# Designing a minibinder against a CBS domain-containing protein

The target is a CBS domain-containing protein from Bacteria candidate phyla.

Target sequence: MKVRDIMTKDLTSIEKEISVKELIFILNSSGTTSVPVVDDEEKLIGFISESDIIKAALPGYFELLDGIAFIPDMNQLSKKLVQIEDDAIEKYMQREVVWVYDDDDDLQVADMMIRKNIRNIPVVNREGHLVGVVTRINLVQQLL

Starting binder sequence: PTELMLLYLRLVYLRRRKYRLKGIPGQSGEVRDKIAYARQQIAETKQAIREVKAALAAEAAAQQ

Folding the sequences together gives this model.
């Protein structure tokens, strides 16, 4: 089967110019943890998640602990989030987006998602326009 | 929530509707009309966002 046969069209997208504060509001209000970023022509240009925001607020945190993992103080995280809240998400989005074409083979995409531990992968047409998302649940449904 | 936040949230929901509509196989004339309306609403919302941003930028410049 092709990716377009298994993908969900229950998705949305955002512009790169929205602020971190606006993104947090959107993710909370829409019940999603990640979202594709598109340009004015609806072409995929990036991807951003709540974890990207946390990394932006606490960059290099584990590097400062000499390889000892540490759970950040919520007050420290809040303070850092306020410092970046007005920044455009373009500064923090993933630009090297892992994506697939809607005419790609579904088994190749399933193998890639499992091996690379990818939960959501954006789907584009051959012109680069966002058309869907493949989720791990979509893959599981194909096996039933 | 700010006016800008609500406009961006509206854009999120309009895009969700558009993507779902475009996924309907064998699109009828009714579905194509709904897609066109969603695109028009998206364009209007983008224009509103531009106007709010311009007003905020003008306000900031006037305070300098």
């Amino acid at each position: 089967m092709k990716v377009r046969d298994i993908m969900t069209k229950d998705l949305t997208s955002i512009e790169k110019e929205i602020s971190v504060k606006e993104l947090i509001f959107i993710l909370n209000s829409s019940g999603t943890t990640s979202v594709p970023v598109v340009d004015d022509e609806e072409k995929l240009i990036g991807f951003i998640s709540e974890s990207d925001i946390i990394k932006a607020a606490l960059p290099g945190y584990f590097e400062l602990l000499d390889g000892i993992a540490f759970i950040p103080d919520m007050n420290q995280l809040s303070k850092k989030l306020v410092q970046i809240e007005d920044d455009a998400i373009e500064k923090y989005m993933q630009r090297e987006v892992v994506w697939v074409y809607d005419d790609d083979d579904d088994l190749q995409v399933a193998d890639m998602m499992i091996r690379k531990n990818i939960r959501n992968i954006p789907v584009v047409n051959r012109e680069g326009h966002l058309v869907g998302v493949v989720t791990r649940i979509n893959l599981v449904q194909q096996l039933l | 929530p700010t006016e800008l936040m609500l406009l961006y949230l509206r854009l999120v929901y309009l895009r969700r509707r558009k993507y779902r509509l475009k996924g309907i196989p064998g699109q009828s004339g009714e579905v194509r009309d709904k897609i066109a309306y969603a695109r028009q609403q998206i364009a209007e919302t983008k224009q509103a966002i531009r106007e709010v941003k311009a007003a905020l930028a003008a306000e900031a410049a006037a305070q300098q």

All structures, and all verdicts on whether a change helps, harms or preserves binding, come from computation rather than measurement.

## 1. Pro1 to Arg, Leu9 to Ile

With the starting binder as the baseline, what follows from changing Pro1 to Arg and Leu9 to Ile?

Predicted binding is greatly reduced. In the baseline, Pro1 at the binder's tip and Leu9 in its first helix both rest against target Phe25, and Leu9 also meets target Ser29. The mutant cannot be placed reliably, so disruption of this patch is only an inference.

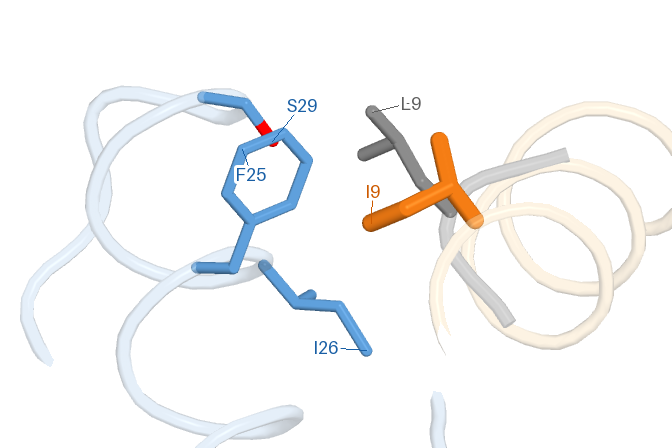
Leu9 to Ile, with the old side chain gray, the new one orange, and target Phe25, Ile26 and Ser29 blue. The close-ups each come from a single predicted structure, whose polar contacts are dashed; the description keeps to bonds found in a majority of the models.

## 2. Tyr19 to Phe, Lys46 to Arg

What happens on changing Tyr19 to Phe in the first helix and Lys46 to Arg in the second?

Predicted binding is essentially unchanged, and the baseline stays. Tyr19 contacts target Leu11, Thr12 and Leu130 and hydrogen-bonds to Ser13, whereas Phe, lacking the hydroxyl, keeps only Leu11. Arg46 gains a salt bridge with target Glu15, which may offset the loss.

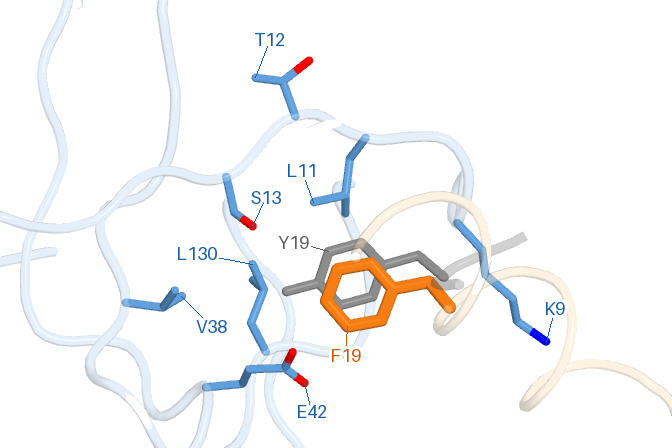
Tyr19 to Phe beside target Leu11, Thr12, Ser13 and Leu130.

## 3. Met5 to Lys, Tyr19 to Arg

How does the first helix take two added positive charges, Met5 to Lys and Tyr19 to Arg?

The mutant is predicted to bind far worse. Met5 lies against target Lys21, Glu22 and Phe25, and Tyr19 against the target loop around Leu11. With no dependable model of the new complex, contacts cannot show which replacement is responsible.

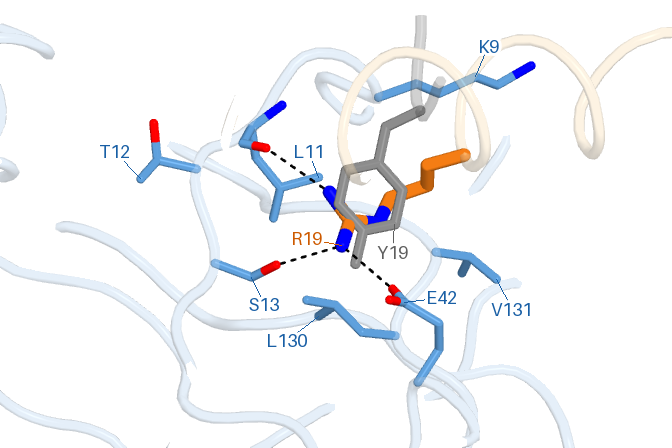
Tyr19 to Arg near target Leu11, Ser13 and Glu42.

## 4. Arg15 to Lys, Arg20 to Lys

Do Arg15 to Lys and Arg20 to Lys, which both preserve charge, make a difference?

Predicted affinity decreases. Arg15 forms salt bridges with target Glu15 and Glu42, while Lys, with its smaller charged group, holds only Glu42. Position 20 trades a backbone hydrogen bond to target Lys9 for a salt bridge with Asp10, and binder Tyr19 loses its bond to target Ser13. The losses seem to outweigh the gain.

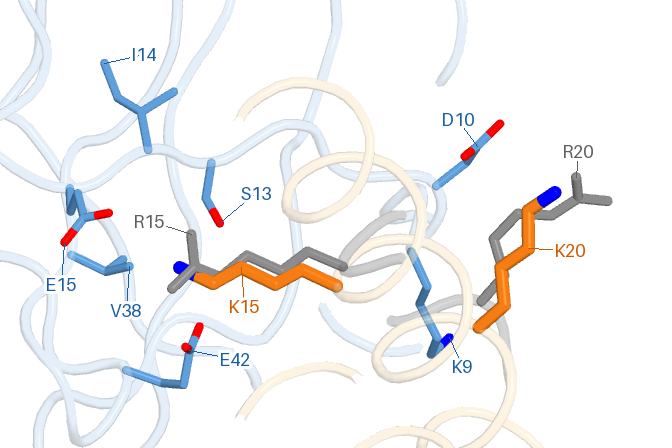
Arg15 to Lys and Arg20 to Lys with target Lys9, Asp10, Glu15 and Glu42.

## 5. Met5 to Glu, Tyr19 to Arg

What if Met5 to Glu accompanies Tyr19 to Arg?

Predicted binding is improved, and this mutant becomes the baseline. Arg19 hydrogen-bonds to target Ser13, as Tyr does, and adds a bond to the target's Leu11 backbone and a salt bridge with Glu42. Glu5 retains contact with target Glu22 and Phe25 but not Lys21.

Only position 5 separates this mutant from mutant 3, so Glu is clearly preferred to Lys here. Nearby target Lys21 might disfavor a positive charge, though no salt bridge to Glu5 appears.

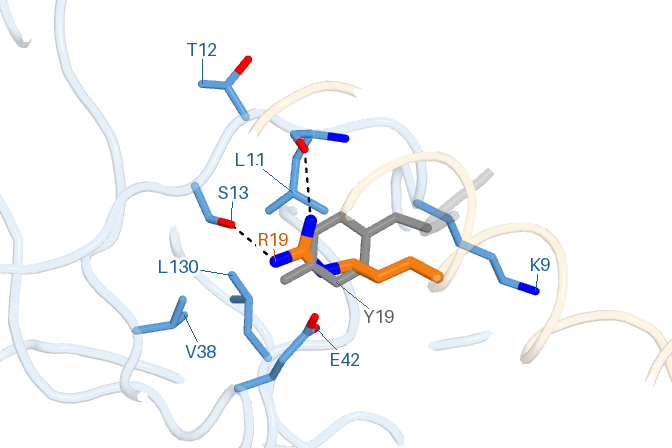
Tyr19 to Arg among target Leu11, Ser13, Glu42 and Leu130.

## 6. Leu9 to Tyr, Lys53 to Tyr

How does this baseline respond to Leu9 to Tyr and Lys53 to Tyr?

Predicted affinity decreases sharply. Tyr9 meets target Phe25 and Ser29 just as Leu does, and position 53, in the second helix, only grazes target Glu17 either way. The contacts do not explain the drop.

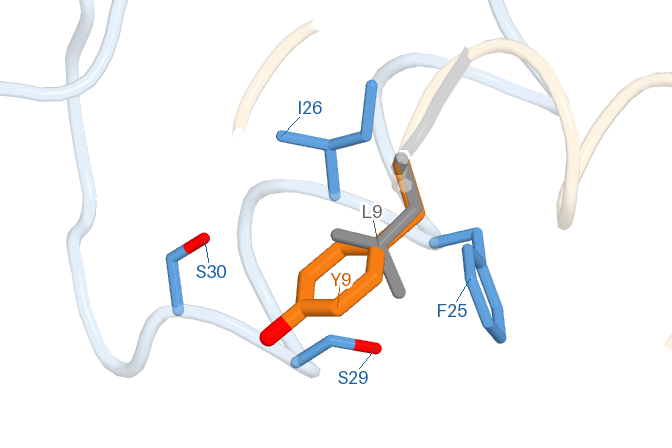
Leu9 to Tyr beside target Phe25, Ile26, Ser29 and Ser30.

## 7. Arg19 to Tyr, Gly23 to Asn

What comes of returning Arg19 to Tyr while changing Gly23 to Asn, one turn along the helix?

The pair is predicted to weaken binding. Tyr19 keeps the hydrogen bond to target Ser13 but gives up the Leu11 backbone bond and the Glu42 salt bridge. Asn23 makes fuller contact with target Lys9 than Gly does. Either the lost polar links or the loss of glycine's backbone freedom could contribute.

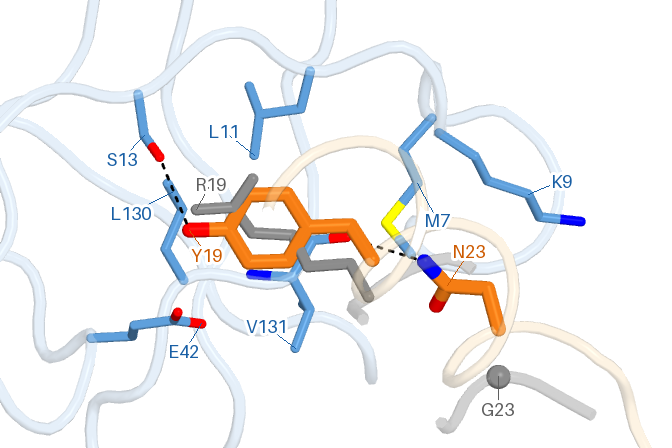
Arg19 to Tyr and Gly23 to Asn with target Lys9, Leu11, Ser13 and Glu42.

## 8. Tyr8 to Leu, Lys18 to Asn

What is the effect of two smaller side chains, Tyr8 to Leu and Lys18 to Asn?

Predicted binding is reduced. Tyr8 spans target Ile18 and Glu22, but Leu reaches only Glu22, and neutral Asn18 loses the salt bridge with target Glu42. Binder Pro1, Glu5 and Leu9 also shed contacts, which a new salt bridge from Lys53 to target Glu22 apparently cannot make up for.

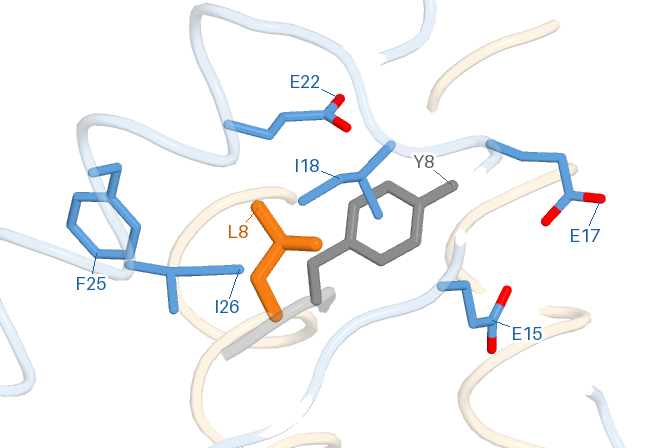
Tyr8 to Leu near target Ile18 and Glu22.

## 9. Glu5 to Tyr, Arg19 to Phe

How do two aromatic replacements, Glu5 to Tyr and Arg19 to Phe, fare?

This mutant is predicted to bind much worse, and its position on the target is uncertain. Phe cannot make Arg19's side-chain bonds, and Tyr5 may be awkwardly bulky beside target Phe25, but neither cause is isolated.

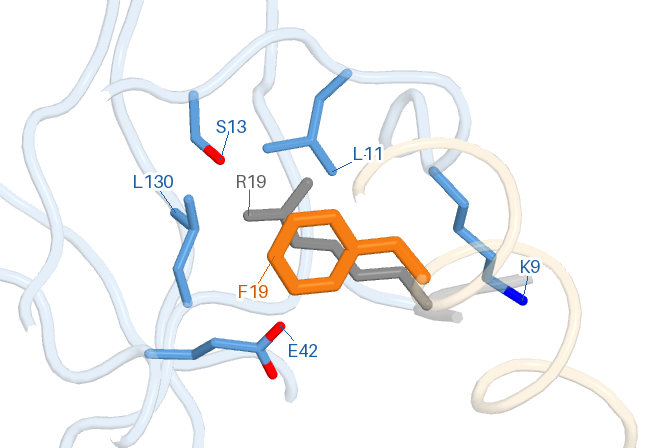
Arg19 to Phe with target Leu11, Ser13 and Glu42.

## 10. Leu9 to Ile, Lys46 to Leu

What results from pairing Leu9 to Ile with Lys46 to Leu?

Predicted binding is strongly reduced. Ile9 keeps target Phe25 but loses Ser29, Leu46 cannot maintain the baseline's salt bridge with target Asp40, and binder Leu4 leaves target Glu22. Ile branches closer to the backbone than Leu and may suit this helical site less well, although it is never tested alone.

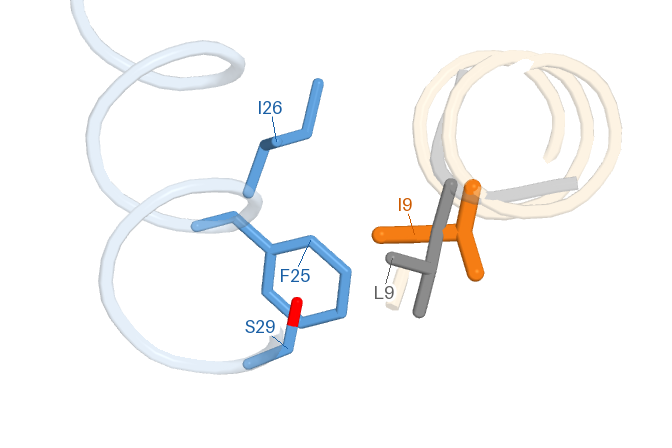
Leu9 to Ile beside target Phe25, Ile26 and Ser29.

## 11. Lys18 to Tyr, Lys46 to Tyr

What do Lys18 to Tyr and Lys46 to Tyr, one in each helix, do together?

They are predicted to weaken binding. The salt bridges with target Glu42 and Asp40 disappear, and neither ring finds a firm contact, though Arg19 picks up target Val131. This acidic target loop plausibly favors positive partners at these positions.

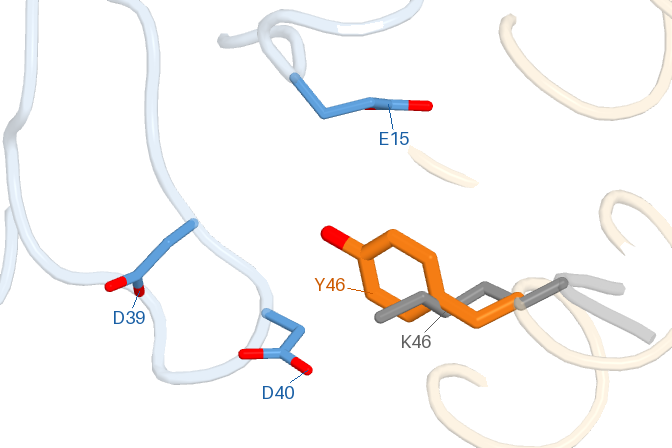
Lys46 to Tyr near target Glu15, Asp39 and Asp40.

## 12. Val12 to Phe, Arg19 to Leu

Where do Val12 to Phe, midway along the first helix, and Arg19 to Leu lead?

Predicted affinity increases, and both replacements enter the baseline. Phe12 keeps Val's contacts with target Thr12 and Ile26, reaches Ser30, and makes a backbone hydrogen bond to Thr12. Binder Arg16 and Arg20 gain contacts with target Thr12 and Asp10, respectively.

Leu19 keeps only the packing against target Leu11, and binder Lys46 loses its salt bridge. Fuller coverage by the large ring is therefore the likelier source of the gain, though the pair cannot prove it.

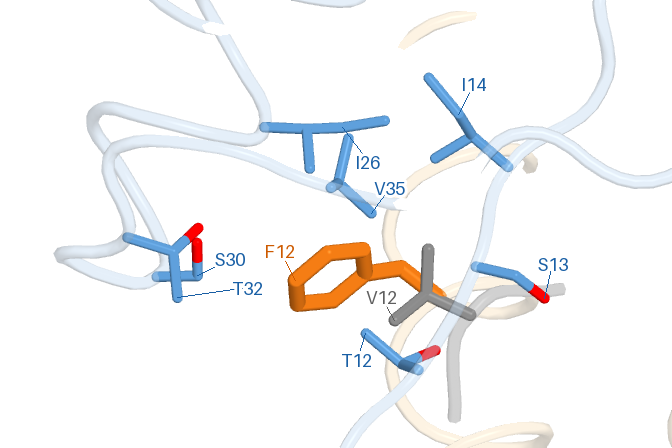
Val12 to Phe among target Thr12, Ile26, Ser30 and Thr32.

## 13. Arg15 to Val, Leu19 to Tyr

What happens with Arg15 to Val and Leu19 to Tyr, on neighboring helical turns?

Predicted binding is improved, making this the new baseline. Val15 abandons the salt bridges with target Glu15 and Glu42 and settles against Thr12. Tyr19 extends beyond target Leu11 to Thr12 and Leu130, hydrogen-bonding to the Leu130 backbone. Phe12 now reaches target Thr32, and Arg20 bonds backbone to backbone with target Lys9.

The smaller Val may let the helix sit more snugly along the target loop, which would help explain why Tyr19 fares differently in mutant 7.

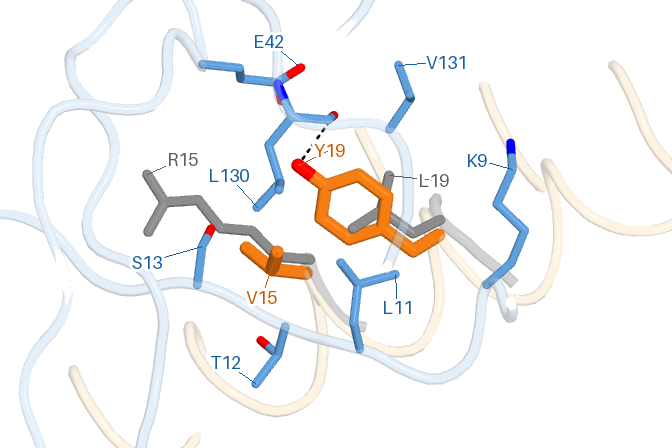
Leu19 to Tyr and Arg15 to Val with target Leu11, Thr12, Glu42 and Leu130.

## 14. Glu5 to Asn, Leu11 to Met

How does the binder respond to Glu5 to Asn plus its own Leu11 to Met?

It is predicted to bind worse. Asn5 stays against target Phe25 but swaps packing with Glu22 for a backbone hydrogen bond. Position 11 hardly meets target Glu15 in either form, and binder Lys22 gains a salt bridge with target Glu42. These contacts offer no clear explanation.

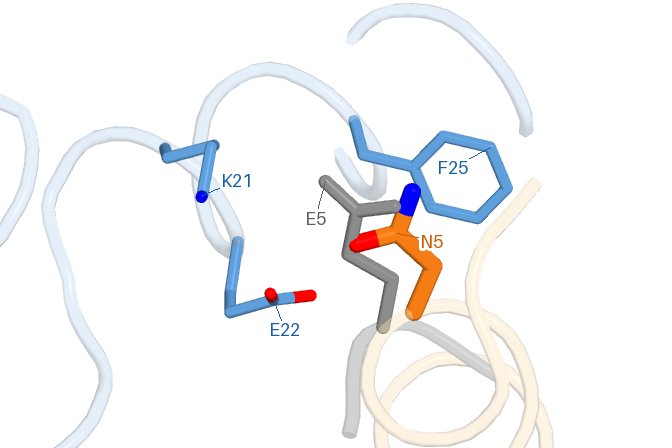
Glu5 to Asn beside target Lys21, Glu22 and Phe25.

## 15. Tyr8 to Phe, Arg16 to Leu

What follows from removing polar groups through Tyr8 to Phe and Arg16 to Leu?

Predicted affinity decreases steeply, and no trustworthy bound arrangement emerges. Arg16 forms a salt bridge with target Asp10 and lies along Leu11 and Thr12. Losing its charge is a plausible cause, but Tyr8's missing hydroxyl, near target Glu22, may also matter.

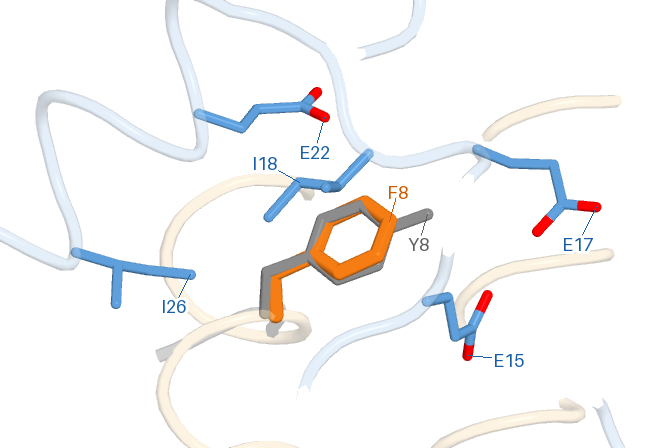
Tyr8 to Phe, with the mutant laid onto the baseline's pose, near target Ile18 and Glu22.

## 16. Glu5 to Met, Phe12 to Met

How do two flexible side chains, from Glu5 to Met and Phe12 to Met, perform?

They are predicted to weaken binding greatly. Met12 holds target Thr12 and Ile26 but loses Ser30, Thr32 and the backbone hydrogen bond, while Met5 keeps only target Phe25. Contacts also shift at binder Pro1, Leu4 and Tyr8, suggesting that the helix sits differently without the rigid ring, Glu5, or both.

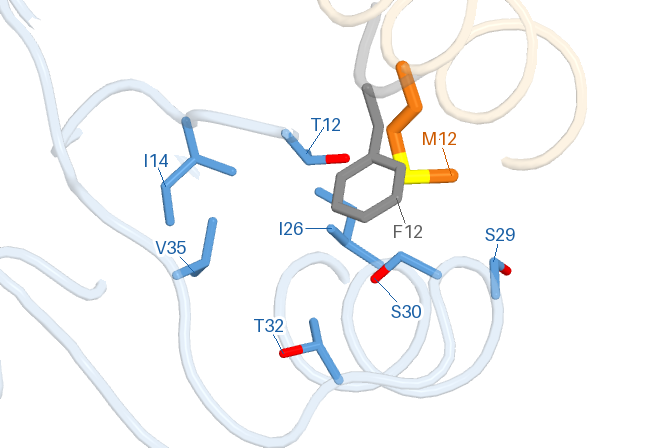
Phe12 to Met among target Thr12, Ile26, Ser30 and Thr32.

## 17. Leu9 to Tyr, Tyr19 to Phe

What does combining Leu9 to Tyr with Tyr19 to Phe produce?

Predicted binding is reduced. Tyr9 adds target Ser30 to its contacts and Phe19 adds target Val131, but the hydrogen bonds to the target backbone at Leu130 and, from Arg20, at Lys9 vanish. Broader contact may not repay those lost bonds.

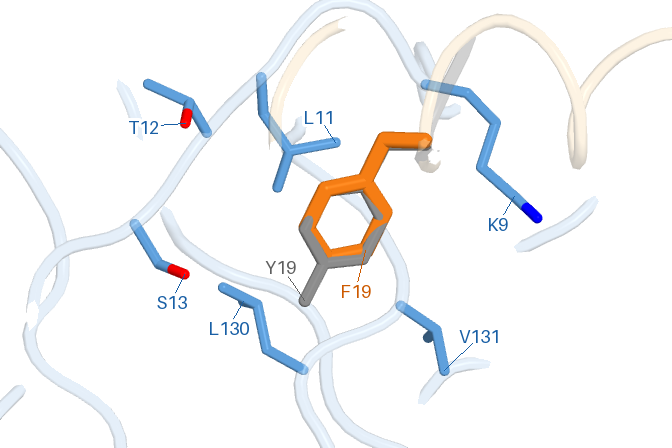
Tyr19 to Phe beside target Leu11, Thr12, Leu130 and Val131.

## 18. Pro1 to Asn, Tyr13 to Leu

What is the effect of Pro1 to Asn with Tyr13 to Leu?

The mutant is predicted to bind far worse. Asn1 leaves target Phe25 and merely brushes Lys21, while Leu13 loses Tyr's contact with target Ser30. The salt bridge to target Asp10 passes from Arg16 to Arg20. Both original rings may help seat the binder against the target helix.

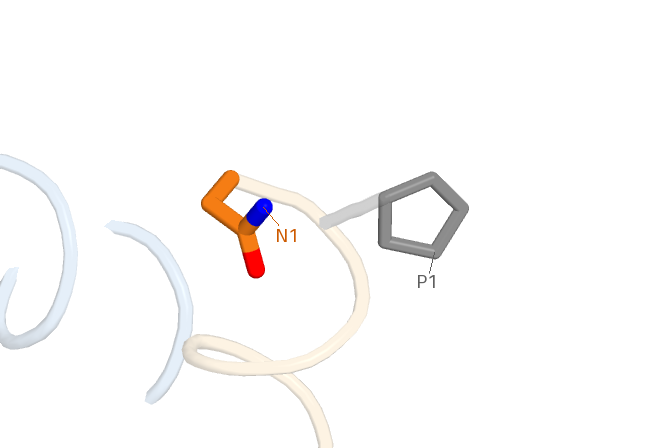
Pro1 to Asn, with the old binder laid onto the new pose and no target residue close enough to draw.

## What this target wants from a binder

The best design is mutant 13, which is predicted to bind far better than the start. It carries Met5 to Glu, Val12 to Phe and Arg15 to Val, with position 19 back at Tyr.

Final sequence: PTELELLYLRLFYLVRRKYRLKGIPGQSGEVRDKIAYARQQIAETKQAIREVKAALAAEAAAQQ

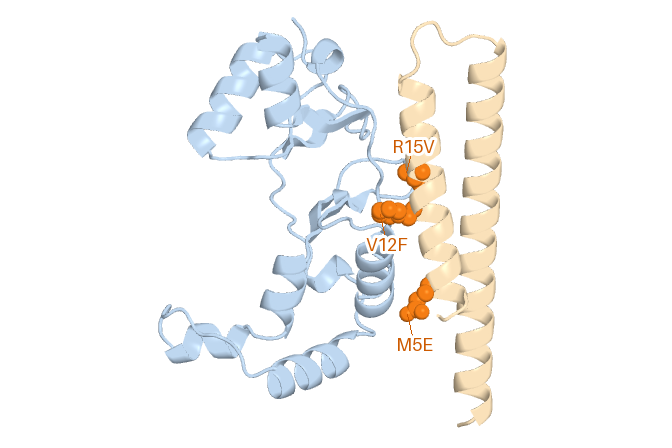
The final complex, with the target pale blue, the binder pale orange and side chains that differ from the start as orange spheres.

The binder's first helix carries the modelled interface. Because replacements come in pairs, most single-position preferences are inferences.

Against the target surface around Glu22, Phe25, Ile26 and Ser30, the predictions favor Pro1, Glu5, Tyr8, Leu9 and Tyr13, with a large aromatic ring at position 12. Along the target loop from Lys9 to Thr12, they favor compact Val15 together with Tyr19, which both packs and hydrogen-bonds, plus Arg16 facing target Asp10 and Arg20 beside target Lys9. Positive Lys18 complements target Glu42.

The predictions argue most directly against Lys at position 5. They also disfavor mutants with Ile or Tyr at 9, Met at 12, Leu at 13 or 16, or a neutral residue at 18. Salt bridges at positions 15 and 19 appear dispensable when packing and backbone hydrogen bonds take their place.